# Fitting a helical minibinder to core protein p15

How can a small protein cover an exposed methionine while also satisfying the charges and loop backbone around it? That is the problem posed by this site on core protein p15 from Gammaretrovirus, approached here with an 87-residue minibinder. Every structure and binding effect described is a computational prediction, not a measurement.

Target sequence: MGQTITTPLSLTLDHWSEVRARAHNQGVEVRKKKWITLCEAEWVMMNVGWPREGTFSLDNISQVEKKIFAPGPYGHPDQVPYITTWRSLATDPPSWVRPFLPPPKPPTSLPQPHSPQP

Starting binder: SGGDDDDEEEEDKEFKKLQRRYLKKQRRRMRKFEKKLKKMKKLSENDPAARAKYLKDKEEFDAWVADFGEQKALYKKLVKELKKKKQ

Predicted structure:
Amino acid sequence: MGQTITTPLSLTLDHWSEVRARAHNQGVEVRKKKWITLCEAEWVMMNVGWPREGTFSLDNISQVEKKIFAPGPYGHPDQVPYITTWRSLATDPPSWVRPFLPPPKPPTSLPQPHSPQP
Amino acid sequence: SGGDDDDEEEEDKEFKKLQRRYLKKQRRRMRKFEKKLKKMKKLSENDPAARAKYLKDKEEFDAWVADFGEQKALYKKLVKELKKKKQ
């Protein structure tokens, strides 16, 4: 146990039974120890910008998905239940996640410039 | 709330240990696939379709090796950052 600072990871752990239920409703199973290990260590080491504290950013989640869903020996199919549950929390947020999401983007009247992104 | 310096230090040790374990797991996966590539190379010497598959898999493996090098560099950077915080 670390500090009492609320992070996306600590938040999912504080509501673990709801996280498990969400995964179960999608036909998958997640384990708490592996959830922590993936978030704090493995996804960080994938070098796609994943923070050890976790995130609800769809950009970060998508970058990890690219690594997990890579074909053949490069992918990590055992991690699919975990990243899909993280995505579910970000796209269909329960009340305890909603305050930690980034604010909605303004209407598309401001075109996004073409820029390199990690 | 009840964190202290000793708990934070123990979490950092576990953090580094799990990251190092991931890198060792990746190295084992890469070595296993490299052995398969050596067999494919030999079996492909007289079969153009097998040769094309070997060359594609070899190219993807070389990219994997480069990506792993970047992951090792990240690990070294994070270890250095943890040492600076403890000075």

Residues belong to the binder unless marked as the target's. Initially, Q19, Y22 and L23 on helix 1 surround target M45, together with Q71, L74 and Y75 on helix 2. R29, F33 and W64 meet the target's P73–H76 loop, while D12, K25 and D67 form salt bridges.

Each variant is compared with the parent sequence, the best design so far. Only an improvement is carried forward.

## The methionine patch and its borders

What's the binding verdict on Q19→V/F33→Y?

Result: no real predicted change. V19 keeps glutamine's contact with target M45 but loses target A41, and L23 loses its methionine contact. Either aromatic ring at position 33 rests against target P73.

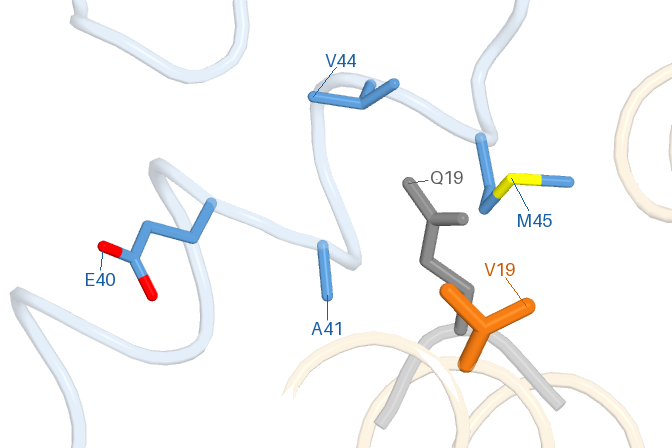
Q19→V beside target E40, A41, V44 and M45, with the old side chain gray, the new one orange and target residues blue. Dashes in these pictures mark polar contacts in a single prediction; the discussion ignores those that don't recur across predictions.

Would you estimate that D12→M/L74→M improves, impairs or maintains binding?

Result: it likely impairs binding severely, with no reliable placement predicted. D12 pairs with target R52 in the parent, and L74 lies against target M45 and N47. Losing the charge or reshaping that packing could be responsible.

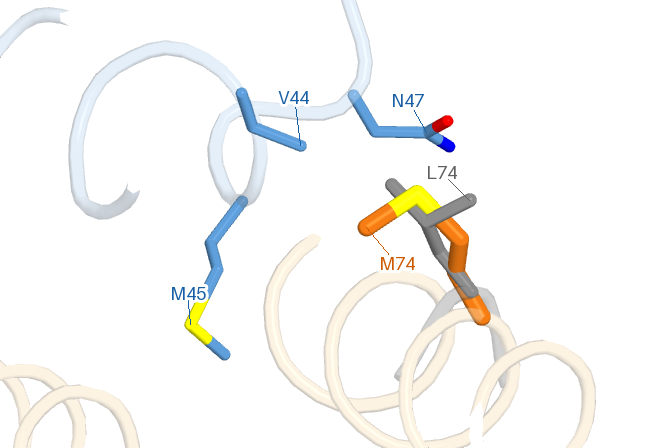
L74→M near target V44, M45 and N47.

Is binding to the target worse or better with Y22→T?

Result: far worse in the prediction, which finds no dependable binding arrangement. The parent's tyrosine spans target E42 and M45, a surface that short, branched threonine probably cannot cover.

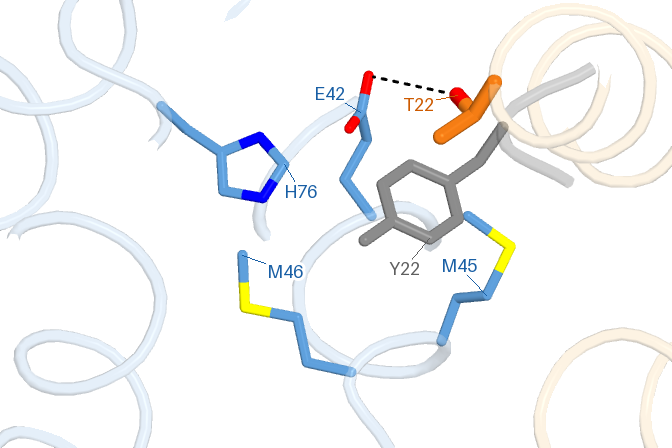
Y22→T with target E42, M45, M46 and H76.

What's the verdict on W64→Y/L74→V?

Result: unfavorable, with weaker predicted binding. Both side chains shrink: position 64 keeps target Y74 but loses target P73, and position 74 keeps target M45 but loses target N47. Elsewhere, Q19 and R29 gain hydrogen bonds, while Q71 loses one and K25 loses its salt bridge. Reduced coverage may explain the decline.

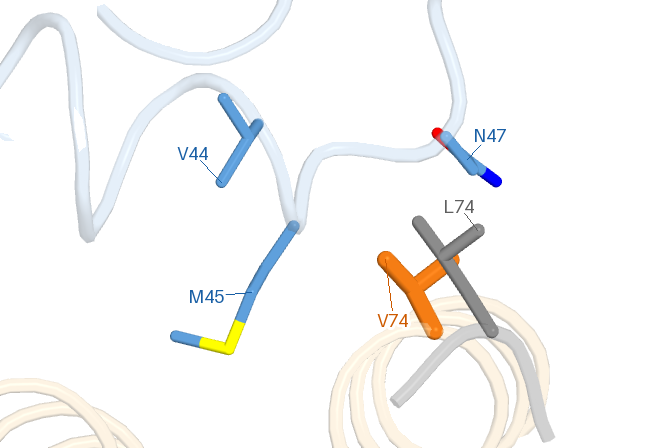
L74→V beside target V44, M45 and N47.

Does E60→L/E70→Y/L74→E improve, impair or maintain binding?

Result: it is expected to impair binding greatly. Y70 gains packing against target N47, but position 60 leaves target Y74, and E74 makes no lasting contact. A carboxylate plausibly suits target M45 poorly, although that replacement is not isolated.

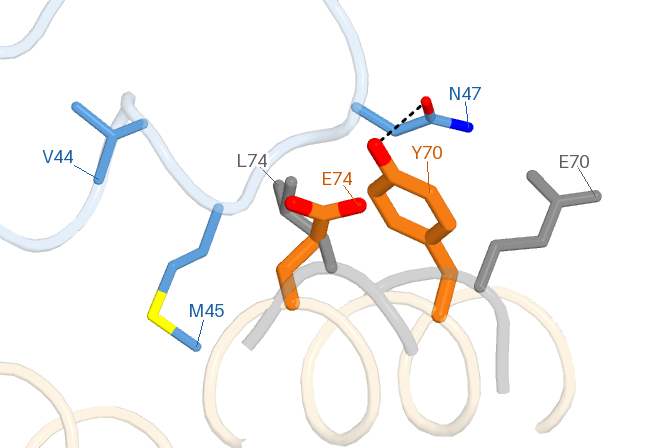
L74→E and E70→Y near target V44, M45 and N47.

Is binding worse or better with G69→A?

Result: neither; the prediction is about the same. Alanine generally favors helices, but neither residue at this helix 2 position steadily touches the target.

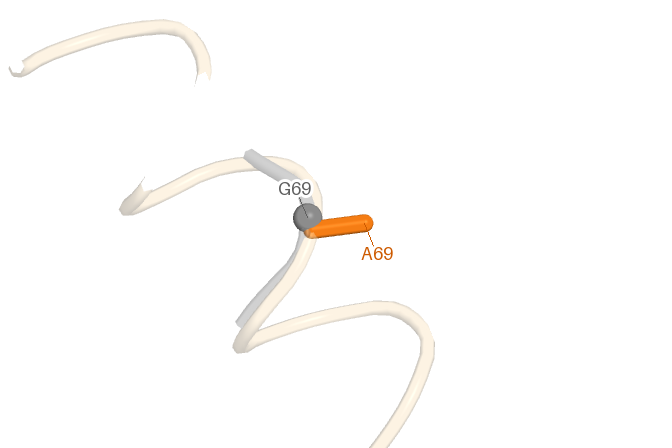
G69→A, with no target residue close enough to draw.

## The helix 1 face and the helix 2 rim

How would you judge Q19→Y/Y22→F/K25→L?

Result: unfavorable, with much weaker predicted binding and no trustworthy placement. The variant adds bulk beside target A41, removes the Y22 hydroxyl and deletes the charge that pairs with target E42. Any of these could contribute.

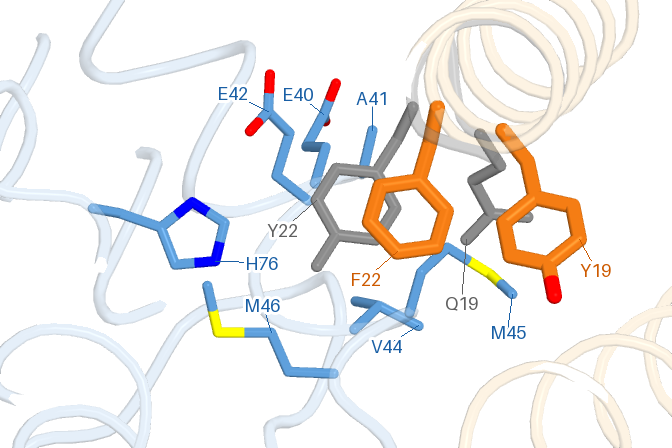
Y22→F and Q19→Y overlaid on the parent's pose, near target A41, E42, M45 and H76.

Would you expect Q19→N to improve, impair or maintain binding?

Result: it sharply impairs modelled binding, leaving the binder's position uncertain. Glutamine lies against target A41 and M45. Asparagine holds its polar amide closer to the backbone, where it may fit this nonpolar patch badly.

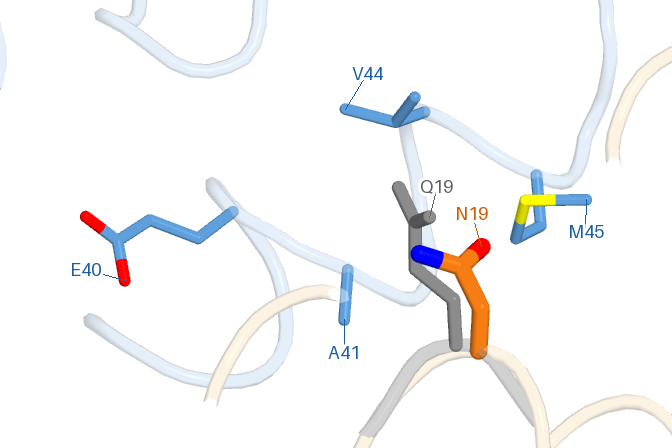
Q19→N overlaid on the parent's pose, beside target E40, A41, V44 and M45.

Is binding worse or better with L18→F?

Result: worse, as predicted here. Both side chains reach from helix 1 to target T37, so the contacts do not explain the loss.

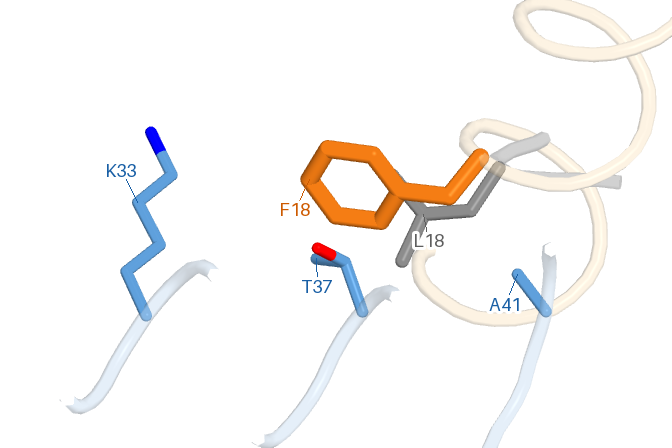
L18→F with target K33, T37 and A41.

What's the binding verdict on G69→A/E70→Q?

Result: indifferent, with little computed change. A69 has no stable target contact, and position 70 only grazes target N47 whether charged or neutral.

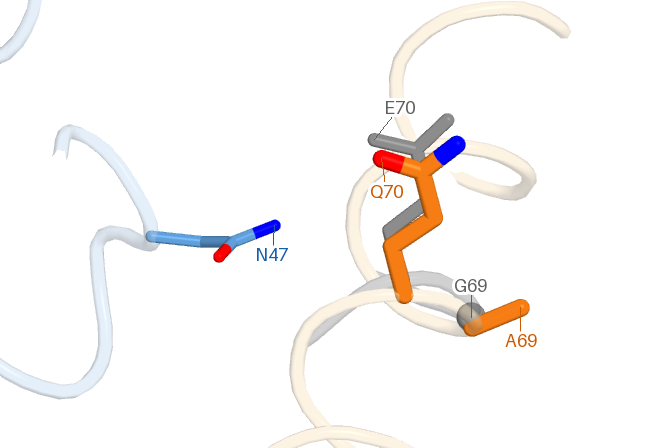
E70→Q and G69→A, shown with target N47.

Does E11→Y/Q19→M/Y22→R improve, impair or maintain binding?

Result: severe impairment is predicted, and no convincing complex emerges. In the parent, E11 only brushes target R52, whereas Q19 and Y22 both meet target M45. Disturbing that patch is a plausible cause.

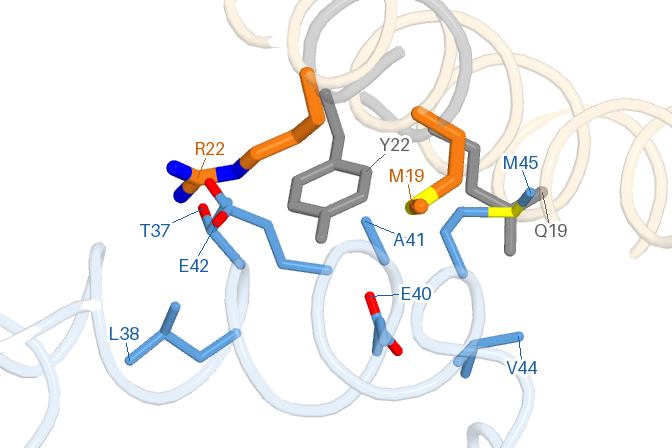
Y22→R and Q19→M overlaid on the parent's pose, near target A41, E42, V44 and M45.

Is binding worse or better with Y22→K?

Result: far worse in the model, with no settled placement. Lysine could in principle pair with target E42, but its flexible, charged chain probably cannot replace a broad ring against target M45.

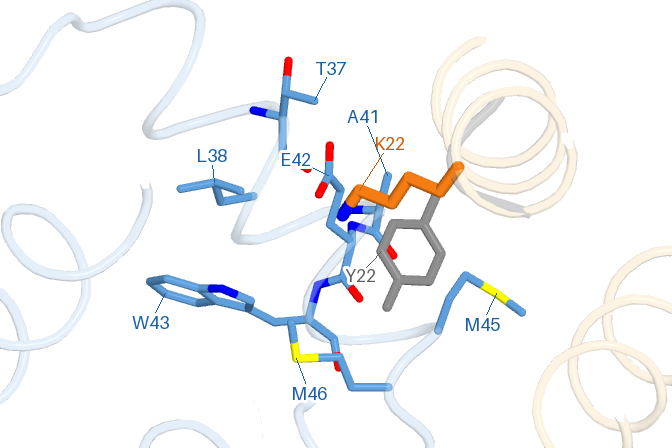
Y22→K overlaid on the parent's pose, near target L38, E42, M45 and M46.

What's the verdict on Q19→G?

Result: favorable, with stronger predicted binding, and this becomes the parent sequence. G19 scarcely meets target A41 and M45, F15 shifts from target E40 to target A41, and Q71 loses its hydrogen bond to the target backbone. Removing the side chain may let helix 1 seat better. Size alone is no explanation, since shortening glutamine to asparagine is harmful.

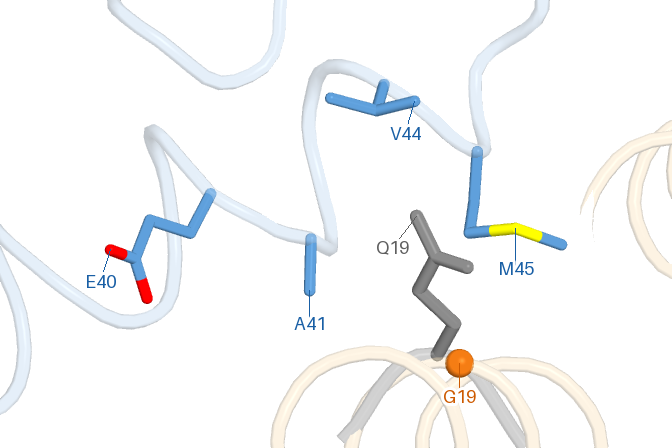
Q19→G opposite target E40, A41, V44 and M45.

## The charged edges

Would you estimate that D67→E/Q71→E improves, impairs or maintains binding?

Result: it is predicted to improve binding, and both replacements are kept. E67 preserves the salt bridge to target K67, while position 71 still skims target M45, M46 and N47. Glutamate's longer reach might ease the charge pairing, but the contacts reveal no clear cause.

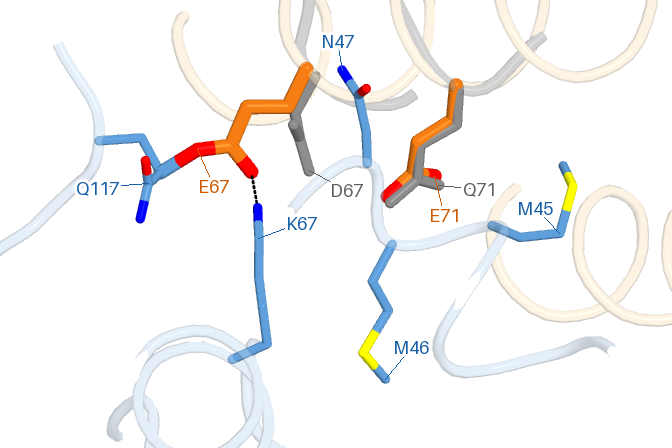
Q71→E and D67→E with target M45, M46, N47 and K67.

Is binding worse or better with E11→S/E60→G/L82→I?

Result: better by prediction, so all three enter the parent sequence. Where E11 only brushes target R52, S11 hydrogen-bonds to it through both backbone and side chain. Positions 60 and 82 remain in marginal contact with target Y74 and R52, respectively. The new bonds are suggestive, but serine is not tested alone.

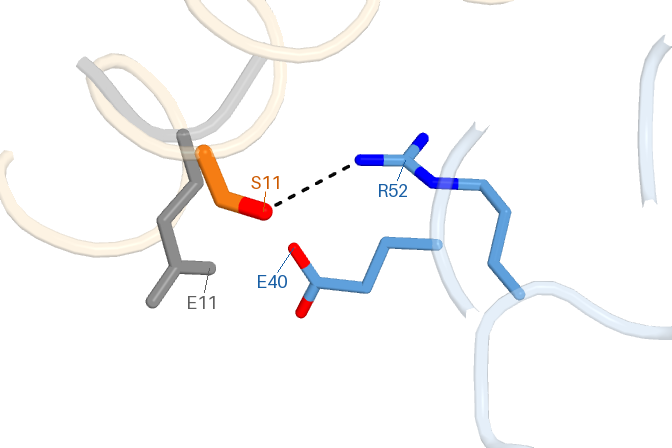
E11→S beside target E40 and R52.

How would you judge K25→R?

Result: indifferent, with no real change in expected binding. Both positive side chains form the salt bridge to target E42, and K25 stays.

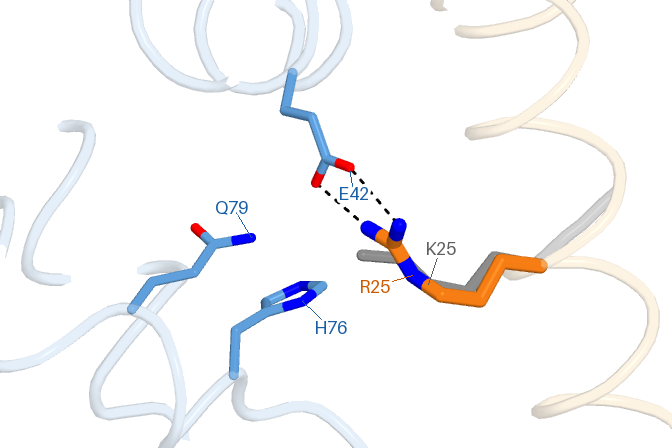
K25→R near target E42, H76 and Q79.

Does K13→Q improve, impair or maintain binding?

Result: it roughly maintains computed binding. Neither side chain at this helix 1 position engages the target consistently.

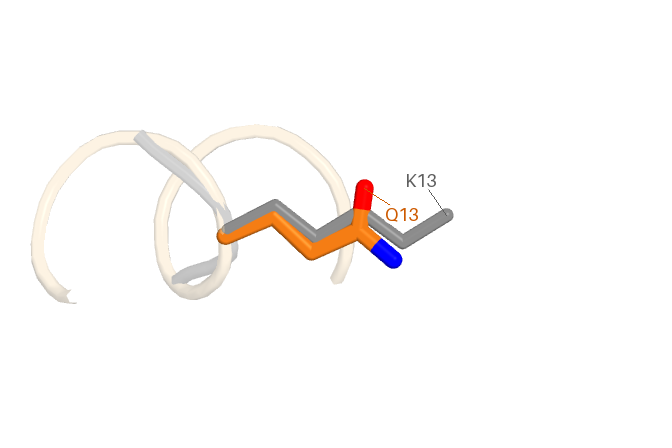
K13→Q, with no target residue near enough to show.

## The proline loop and the neighboring patch

Is binding worse or better with L23→I/R29→Y/Y75→F?

Result: far worse in the prediction, with no credible docking. The parent's R29 hydrogen-bonds to target H76 and the backbone of target P73, Y74 and G75, a network tyrosine is unlikely to reproduce. L23 and Y75 both touch target M45, so their replacements may also matter.

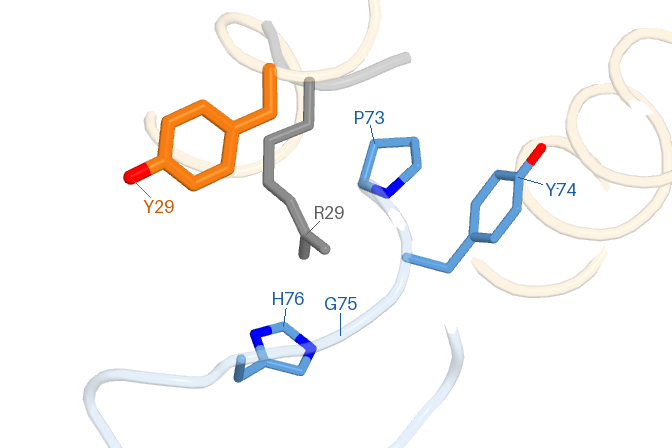
R29→Y with target P73, Y74, G75 and H76.

## The whole interface

The best design carries E11→S/Q19→G/E60→G/D67→E/Q71→E/L82→I. It is predicted to bind far better than the starting binder, through a confidently modelled interface.

Final sequence: SGGDDDDEEESDKEFKKLGRRYLKKQRRRMRKFEKKLKKMKKLSENDPAARAKYLKDKEGFDAWVAEFGEEKALYKKLVKEIKKKKQ

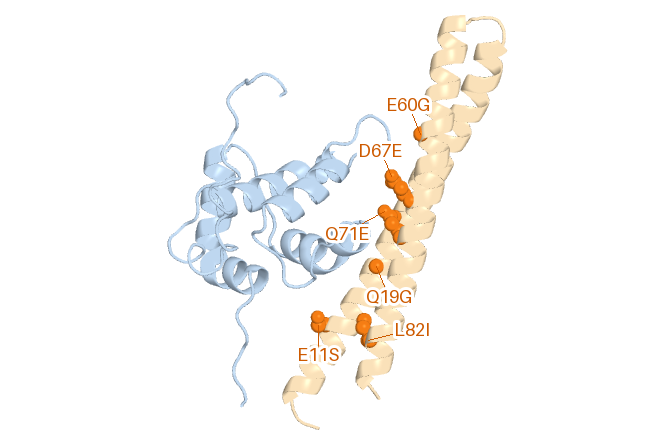
The final complex, with the target pale blue, the binder pale orange and side chains that differ from the start as orange spheres.

What does this target want? The predictions favor aromatic and aliphatic cover for target M45, supplied by Y22, L23, L74 and Y75, with glycine the best option tried at position 19. F15 and L18 extend the packing along the target helix, while F33 and W64 cover the proline loop and R29 donates hydrogen bonds to it.

At the edges, the predictions favor polar partners: S11 and D12 for target R52, lysine or arginine at position 25 for target E42, and an acid at position 67 for target K67.

The clearest things to avoid are threonine or lysine at position 22, asparagine at 19 and phenylalanine at 18. Replacing D12, R29, W64 or L74 also looks unfavorable, though that evidence comes only from combined replacements.